# Side-chain swaps in an antibody Fv against a DUF5071 domain-containing protein

Target, a DUF5071 domain-containing protein from Bacilli: MGIEDLIPKDKFDDSHIDELNTIDKIEVIPILGTLLGWLKDPNWPVAQALFPVLPRFQFELIDHILEIFHSSDDIWKNEILLLMANFDKENIVILAPEIKRIMTNPTSGERLEGTVDYAKTLLDKFAL

Starting Fv, numbered sequentially along each chain: VH: QVQLQESGPGLVKPSQTLSLTCSFSGFSLSTSDQGYGWIRQPSGKGLEWLAHIFWNDEKYYNPSLKSRLTISKDTSKNQVSLKITSVTAADTAVYFCAHGRYYEHRFDYWGQGTLVTVSS VL: DIQMTQSTSSLSASVGDRVTITCRASQSIFYRLNWYQQKPGKAVKLLIYYASVLKSGVPSRFSGSGSGTDYTLTISSLQQEDFATYFCQQLLNNPWTFGQGTKLEIK

Backbone model:
């Protein structure tokens, strides 16, 4: 099975996501940005299936996560903050300046969509 | 202030269809990014999620009951409805409607519930 | 389906007590867990979402914690209005199942 076969075809295509738990991490790196894109709608079956799997790649996801935090998609940011509760503290520390920015200097969207509350809860969890 | 009120038949005979309605006040069903659910509680037992309908008309059903459930909404009447076909005594419960934002996987607002008894 | 177990069906306590209510999932649920309060004849009330986020307007004596399969709701100093039934709910997978409930009663 090639790596392209692990990319979901639509919001219901969750049949191969469990394979991400065992495949070599290096082979998944090229598709991680695409996989994170499915978390834009947390109600989709594919998003639900990816959520428990993605923390395996927490270090490799850092640059993609920073890119998401700089976007205007606040629902996506919220789901990413929830995902990060499952990360190791060392990776949260790397992301902490942006998490703190959300809490202290939020965009209007981040304020409206409750992103500030998720950021605060995450910082409290990791004693940051 | 959002308020939800369930209404139902009170008593339904076995094998018939149970129809429930949830009426909203202080909130419009035409509002984007919202979800509406039905939950039931048999006497002395826990809560069981039945179905969701979202503002864009997407629907999700409890797989164990899916063949018997139909959820719908009527934005002009500001109502959400649930039908349960082929009822038995096991469907006797208090039925709640609930509401929350589509993306937030939670029920922020609940009705007070309506009892439905399935009895010959 | 993910099973949610609240092993204690009834718990007795006095006003002022610290109370802990537990909830166990049949598999890891990655903090996707809500806590609700139910009183007879009243609308069910959301207390905590995503395991630990306190809903606006809920008193700060309520808190949630846990990870993996084991989650807890804590009431730091029990008040008379807190006697109710408490339910957990998982939000990882459809169907979004509830625990059986824990009834908190006056000792």
């Amino acid at each position: 099975m090639g790596i392209e076969d692990l990319i979901p075809k639509d919001k219901f295509d969750d049949s191969h996501i469990d394979e991400l738990n065992t495949i070599d991490k290096i082979e998944v790196i090229p598709i991680l940005g695409t996989l994170l894109g499915w978390l834009k709608d947390p109600n989709w079956p594919v998003a639900q299936a990816l959520f428990p799997v993605l923390p395996r790649f927490q270090f490799e996801l850092i640059d993609h996560i920073l890119e998401i935090f700089h976007s205007s998609d606040d629902i996506w940011k919220n789901e990413i903050l929830l995902l990060m509760a499952n990360f190791d503290k060392e990776n949260i520390v790397i992301l902490a300046p942006e998490i703190k920015r959300i809490m202290t200097n939020p965009t209007s969207g981040e304020r409206l969509e409750g992103t500030v509350d998720y950021a605060k809860t995450l910082l409290d969890k990791f004693a940051l | 202030q959002v308020q939800l009120q369930e209404s139902g038949p009170g008593l339904v005979k076995p094998s018939q269809t149970l129809s429930l309605t949830c009426s909203f006040s202080g909130f419009s069903l035409s509002t984007s990014d919202q979800g509406y659910g039905w939950i039931r509680q048999p006497s002395g037992k826990g809560l069981e999620w039945l179905a969701h309908i979202f503002w864009n008309d997407e629907k999700y059903y409890n797989p164990s009951l899916k063949s018997r459930l139909t959820i719908s909404k009527d934005t002009s009447k500001n109502q959400v409805s649930l039908k349960i076909t082929s009822v038995t005594a096991a469907d006797t419960a208090v039925y709640f409607c609930a509401h929350g934002r589509y993306y937030e996987h939670r029920f922020d607002y609940w009705g007070q519930g309506t009892l439905v008894t399935v009895s010959s | 389906d993910i099973q949610m177990t609240q092993s204690t069906s009834s718990l007795s306590a006095s006003v002022g007590d610290r109370v802990t209510i537990t909830c166990r999932a049949s598999q890891s649920i990655f903090y996707r867990l809500n806590w609700y309060q139910q009183k007879p004849g009243k609308a069910v009330k959301l207390l905590i979402y995503y395991a630990s986020v306190l809903k606006s307007g809920v008193p700060s004596r309520f808190s949630g914690s846990g990870s993996g399969t084991d989650y807890t709701l804590t009431i730091s100093s029990l008040q008379q209005e807190d006697f109710a039934t408490y339910f957990c709910q998982q939000l990882l997978n459809n169907p979004w199942t509830f625990g059986q409930g824990t009834k908190l009663e006056i000792k």

All structures and binding outcomes here are predictions, with no experimental measurements behind them.

1. The first variant carried light-chain Leu92→Tyr in CDR-L3, where the leucine lay against target Pro52. It performed about as well in silico as the starting design, which remained the current lead. The tyrosine met target Gln48 instead. New hydrogen bonds elsewhere may have offset losses that included the salt bridge from heavy-chain Glu58 to target Lys11.

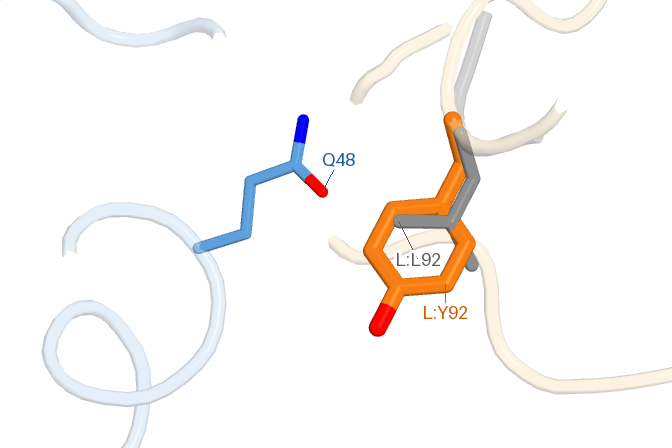
Light-chain Leu92→Tyr near target Gln48, with the old binder laid onto the new pose (old side chain gray, new one orange, target residues blue). Here and below, any dashes link polar atoms that lie close in one sampled model; some don't hold up in repeat predictions, and the text doesn't count them.

2. Heavy-chain Tyr102→Ser removed a CDR-H3 side chain that rested on target Asp41 and Asn43 and hydrogen-bonded to Asp41. By the model, binding was about as likely as before, and the swap was not kept. Serine preserved the backbone hydrogen bond to Asn43, while heavy-chain Phe54 and Tyr60 gained contact with that residue, perhaps compensating for the ring.

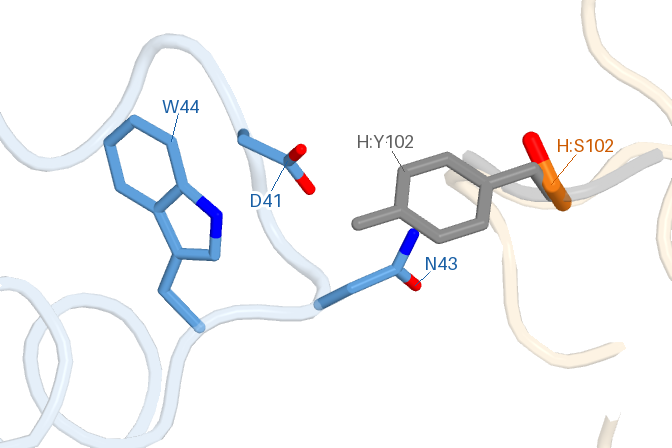
Heavy-chain Tyr102→Ser with target Asp41, Asn43 and Trp44.

3. Heavy-chain Tyr103→Asn shortened the next residue, which covered target Asp41, Pro42 and Ile75. The variant greatly underperformed the current lead in silico and was set aside. No reliable pose emerged, but a small polar amide probably could not replace the ring's broad contact with proline and isoleucine.

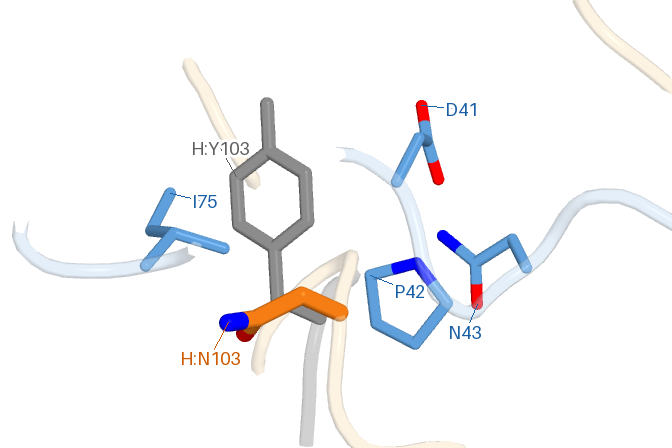
Heavy-chain Tyr103→Asn with target Asp41, Pro42, Asn43 and Ile75.

4. In CDR-L1, light-chain Arg32→His replaced a residue that lay against target Phe51 and formed a salt bridge with Glu79. The model rated this variant far less likely to bind, so arginine stayed. Its placement on the target was uncertain. Histidine, shorter and mostly uncharged, presumably could not sustain the salt bridge.

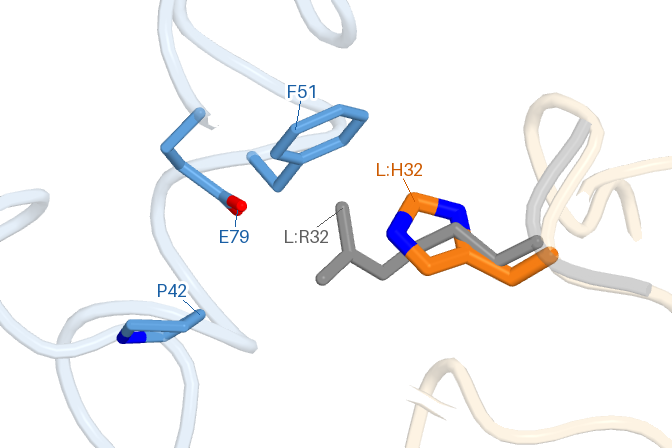
Light-chain Arg32→His with target Pro42, Phe51 and Glu79.

5. Heavy-chain Tyr103→Arg was paired with light-chain Tyr50→Leu in CDR-L2. The first tyrosine touched target Asp41, Pro42 and Ile75, and the second Leu82 and Tyr118. The pair underperformed in silico and was dropped. Both replacements kept those contacts, and arginine added a salt bridge to target Asp73 and a hydrogen bond to the Lys40 backbone. However, light-chain Tyr31 and Tyr49 lost their packing against target Asn86 and Tyr118, respectively. Poorer packing may have outweighed the new bonds, though neither swap could be blamed alone.

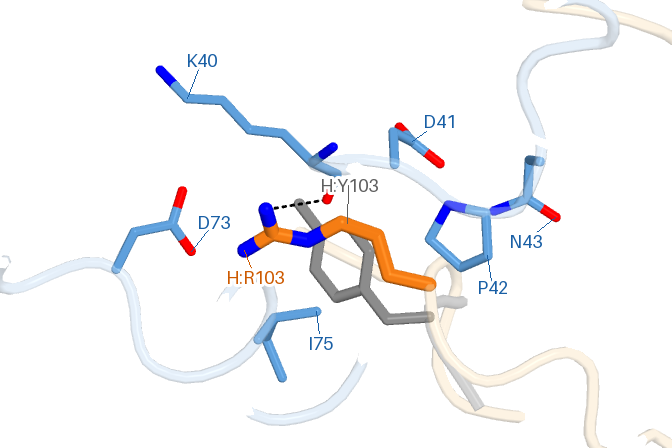
Heavy-chain Tyr103→Arg with target Lys40, Asp41, Pro42, Asp73 and Ile75.

6. Light-chain Tyr31→Leu was paired with light-chain Asn94→Tyr. Tyr31 contacted target Ala85, Asn86 and Lys125, hydrogen-bonding to the lysine, while Asn94 only grazed Gln48. This variant outperformed the current lead in silico and replaced it. Leu31 gave up Lys125 but kept the other contacts, and Tyr94 merely brushed target Asn43 and Gln48. A new backbone hydrogen bond from light-chain Phe30 to target Asn86 suggested a better-seated CDR-L1, although the two swaps' effects could not be separated.

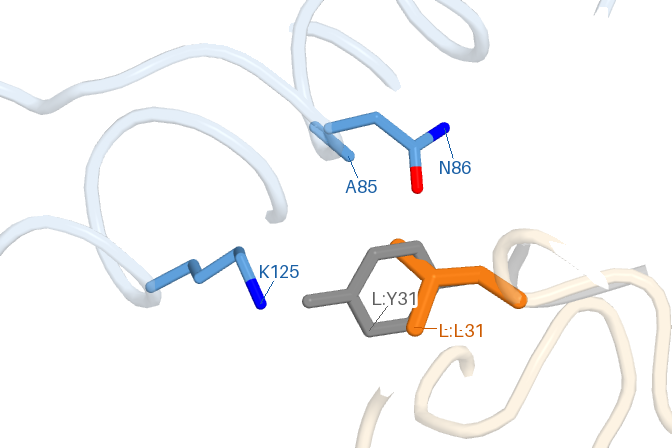
Light-chain Tyr31→Leu with target Ala85, Asn86 and Lys125.

7. Light-chain Arg32→Phe put a nonpolar ring in place of the arginine that engaged target Phe51 and Glu79. Binding became much less likely, by the model, and the current lead stood. The ring still touched Phe51, but the salt bridge disappeared, as did the backbone bond from light-chain Phe30 to target Asn86. Together with the histidine result, this pointed to a need for positive charge near Glu79.

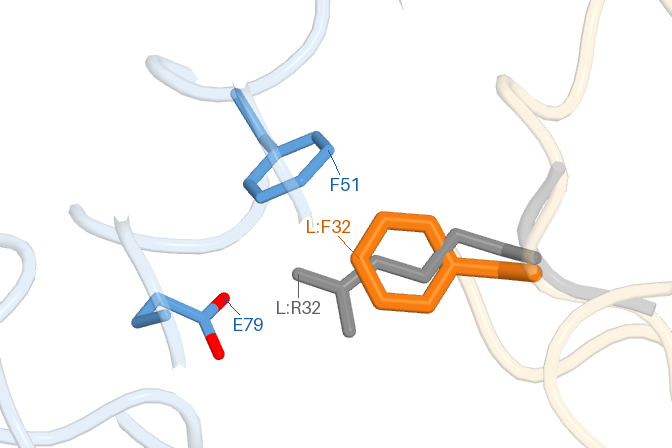
Light-chain Arg32→Phe with target Phe51 and Glu79.

8. Light-chain Tyr94→Arg exchanged the CDR-L3 tyrosine that skimmed target Asn43 and Gln48. The variant was more likely to bind, by the model, and became the current lead. Arginine hydrogen-bonded to Asn43, suggesting that a long, flexible donor suited these amide side chains better than a rigid ring.

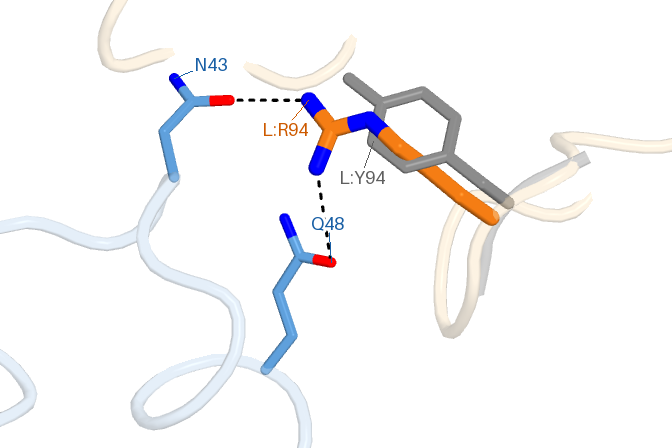
Light-chain Tyr94→Arg with target Asn43 and Gln48.

9. Heavy-chain Gly35→Arg added a side chain at a CDR-H1 position that had no consistent contact with the target. It outperformed the current lead in silico and was carried forward. Arg35 hydrogen-bonded to target Asn43, while light-chain Arg94 lost its bond there. The new donor may have been better placed, but this exchange did not fully explain the gain.

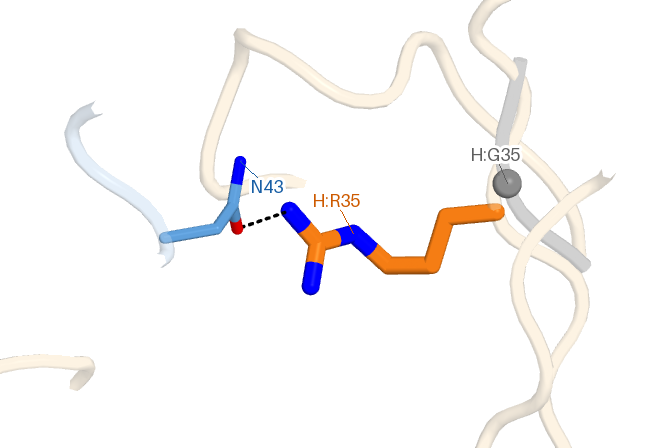
Heavy-chain Gly35→Arg with target Asn43.

10. Heavy-chain Arg106→Asp reversed the charge of a CDR-H3 residue in only glancing contact with target Tyr118. The model judged the variant far less likely to bind, and it was discarded. It had no dependable pose, and so faint an original contact did not account for the drop.

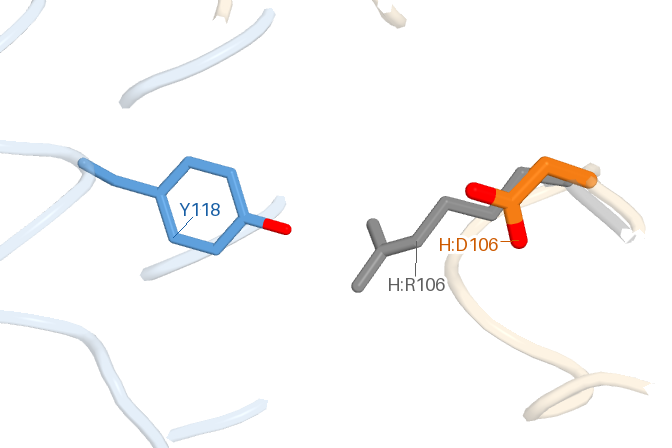
Heavy-chain Arg106→Asp near target Tyr118, with the variant laid onto the earlier design's pose.

11. Heavy-chain Tyr102→Thr came with light-chain Val53→Thr in CDR-L2. The tyrosine engaged target Asp41 and Asn43, and the valine sat against Thr121. In silico the pair underperformed by a wide margin, and neither swap was kept. The complex could not be modelled with confidence. Since serine had been tolerated at heavy-chain position 102, ring loss alone seemed an unlikely cause. Threonine's branching there, or added polarity at light-chain position 53, might have contributed.

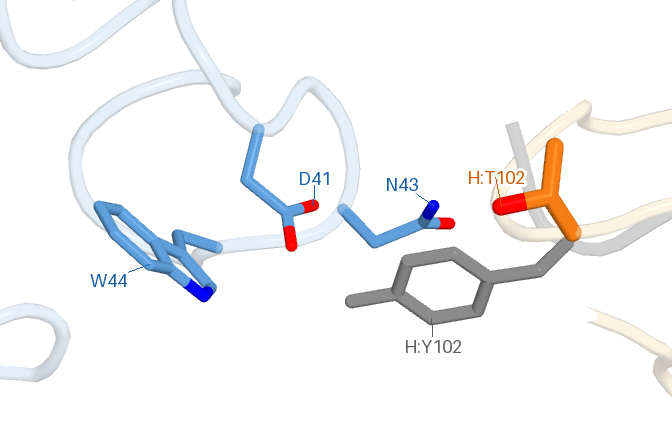
Heavy-chain Tyr102→Thr near target Asp41, Asn43 and Trp44, with the variant laid onto the earlier design's pose.

12. Light-chain Val53→Ala trimmed the same valine beside target Thr121. The variant roughly matched the current lead in silico and did not displace it. Alanine scarcely reached Thr121, while light-chain Arg94 gained a hydrogen bond to target Gln48. The valine's contact thus appeared minor or readily offset.

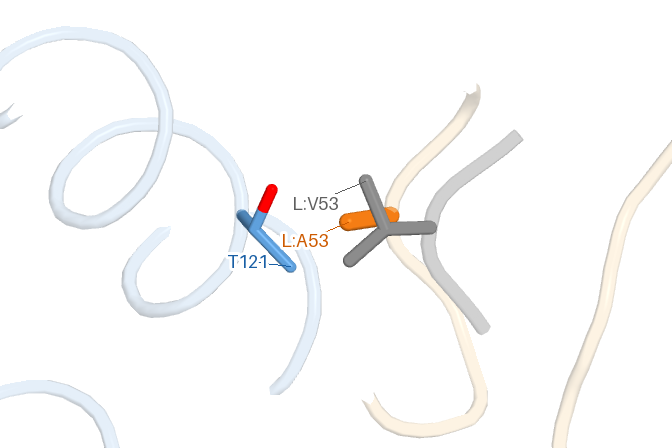
Light-chain Val53→Ala with target Thr121.

13. Heavy-chain Arg106→Leu substituted a neutral, hydrophobic residue for the arginine at the edge of target Tyr118. This variant was much less likely to bind, by the model, and arginine was retained. No trustworthy pose was obtained. Because aspartate and leucine both fared badly, arginine may have supported the loop's shape or the local charge balance, roles that the target contacts could not confirm.

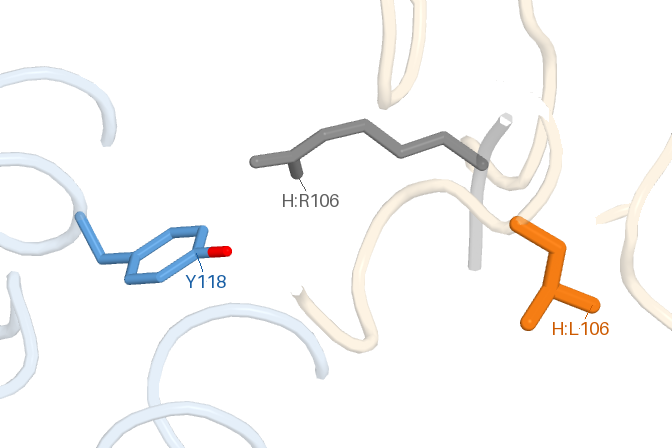
Heavy-chain Arg106→Leu near target Tyr118, with the variant laid onto the earlier design's pose.

14. Light-chain Leu92→Phe enlarged the residue resting on target Pro52. It underperformed in silico, leaving the current lead unchanged. Phenylalanine still met Pro52, but heavy-chain Phe54 lost contact with target Asn43, and light-chain Phe30 lost its backbone bond to Asn86. Tyrosine had been tolerated in the starting design, where it met target Gln48 instead, so the cost may have come from fitting a ring against Pro52.

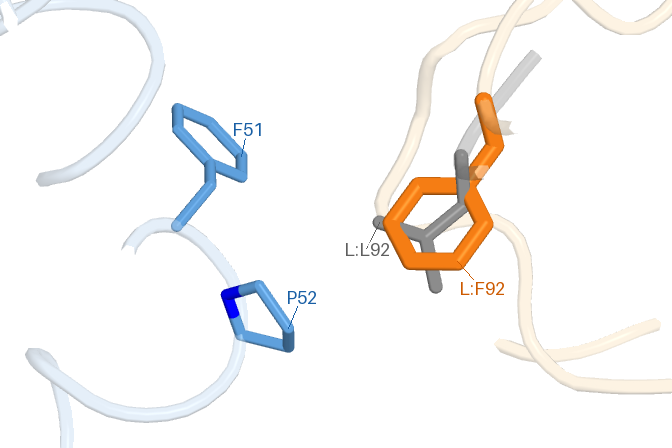
Light-chain Leu92→Phe with target Phe51 and Pro52.

15. Heavy-chain His105→Leu replaced a CDR-H3 residue that touched target Pro42 and hydrogen-bonded to Asn43. By the model, binding was more likely, and this variant took over as the current lead. Leucine kept the proline contact without the hydrogen bond, and heavy-chain Tyr103 gained packing against target Asp41. A nonpolar side chain probably suited the proline ring better, especially as Asn43 had other bonding partners.

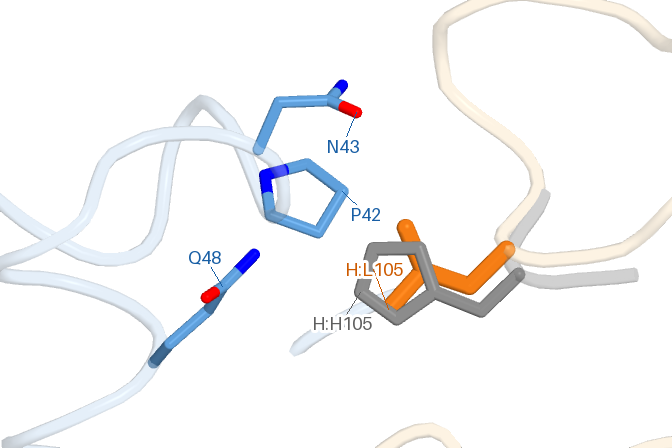
Heavy-chain His105→Leu with target Pro42, Asn43 and Gln48.

16. Light-chain Phe30→Leu altered a CDR-L1 residue that lay against target Phe51, Pro52 and Asn86 and made a backbone hydrogen bond to Asn86. The variant heavily underperformed in silico and was not adopted. Leucine reached the same residues, but the hydrogen bond was gone and light-chain Leu92 no longer met Pro52. The larger, flat ring may have held both loops in position on this patch.

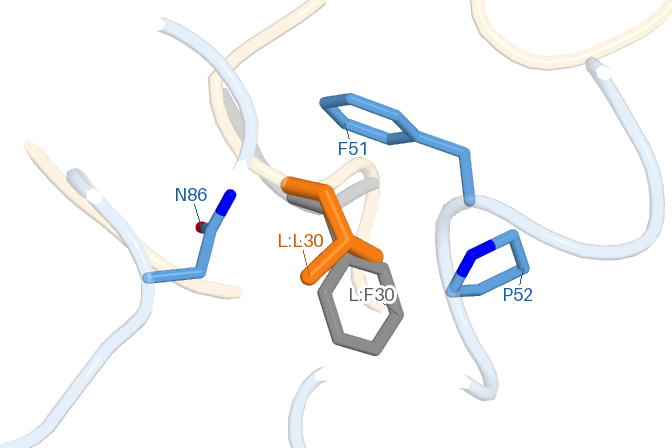
Light-chain Phe30→Leu with target Phe51, Pro52 and Asn86.

Variant 15 was the best design overall and, by the model, far more likely to bind than the start. It carried heavy-chain Gly35→Arg and His105→Leu with light-chain Tyr31→Leu and Asn94→Arg, and its interface was predicted with confidence.

Final Fv: VH: QVQLQESGPGLVKPSQTLSLTCSFSGFSLSTSDQRYGWIRQPSGKGLEWLAHIFWNDEKYYNPSLKSRLTISKDTSKNQVSLKITSVTAADTAVYFCAHGRYYELRFDYWGQGTLVTVSS VL: DIQMTQSTSSLSASVGDRVTITCRASQSIFLRLNWYQQKPGKAVKLLIYYASVLKSGVPSRFSGSGSGTDYTLTISSLQQEDFATYFCQQLLNRPWTFGQGTKLEIK

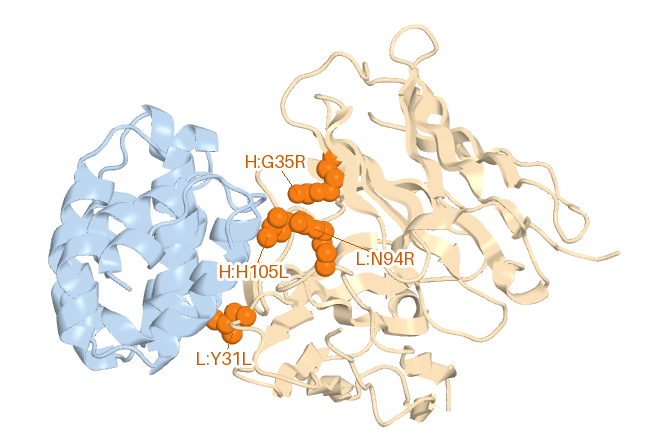
The whole final complex, with the target pale blue, the binder pale orange and side chains that differ from the start as orange spheres.

Against the target's helices, the predictions favored an aromatic ring at light-chain position 30, facing Phe51 and Pro52, and arginine at light-chain position 32, paired with Glu79. Light-chain Leu31, Tyr50 and Leu92 supplied the surrounding packing. Around the target loop from Asp41 to Asn43, they favored tyrosine at heavy-chain position 103 and a nonpolar leucine at heavy-chain position 105. Long hydrogen-bond donors suited heavy-chain position 35 and light-chain position 94, whose arginines finally reached target Asn43 and Gln48, respectively.

Heavy-chain Tyr102 tolerated serine and light-chain Val53 tolerated alanine, but threonine at both together was strongly disfavored. The predictions also argued against shrinking light-chain Phe30 or heavy-chain Tyr103, neutralizing light-chain Arg32, placing phenylalanine at light-chain position 92, and replacing heavy-chain Arg106, despite its minimal contact with the target.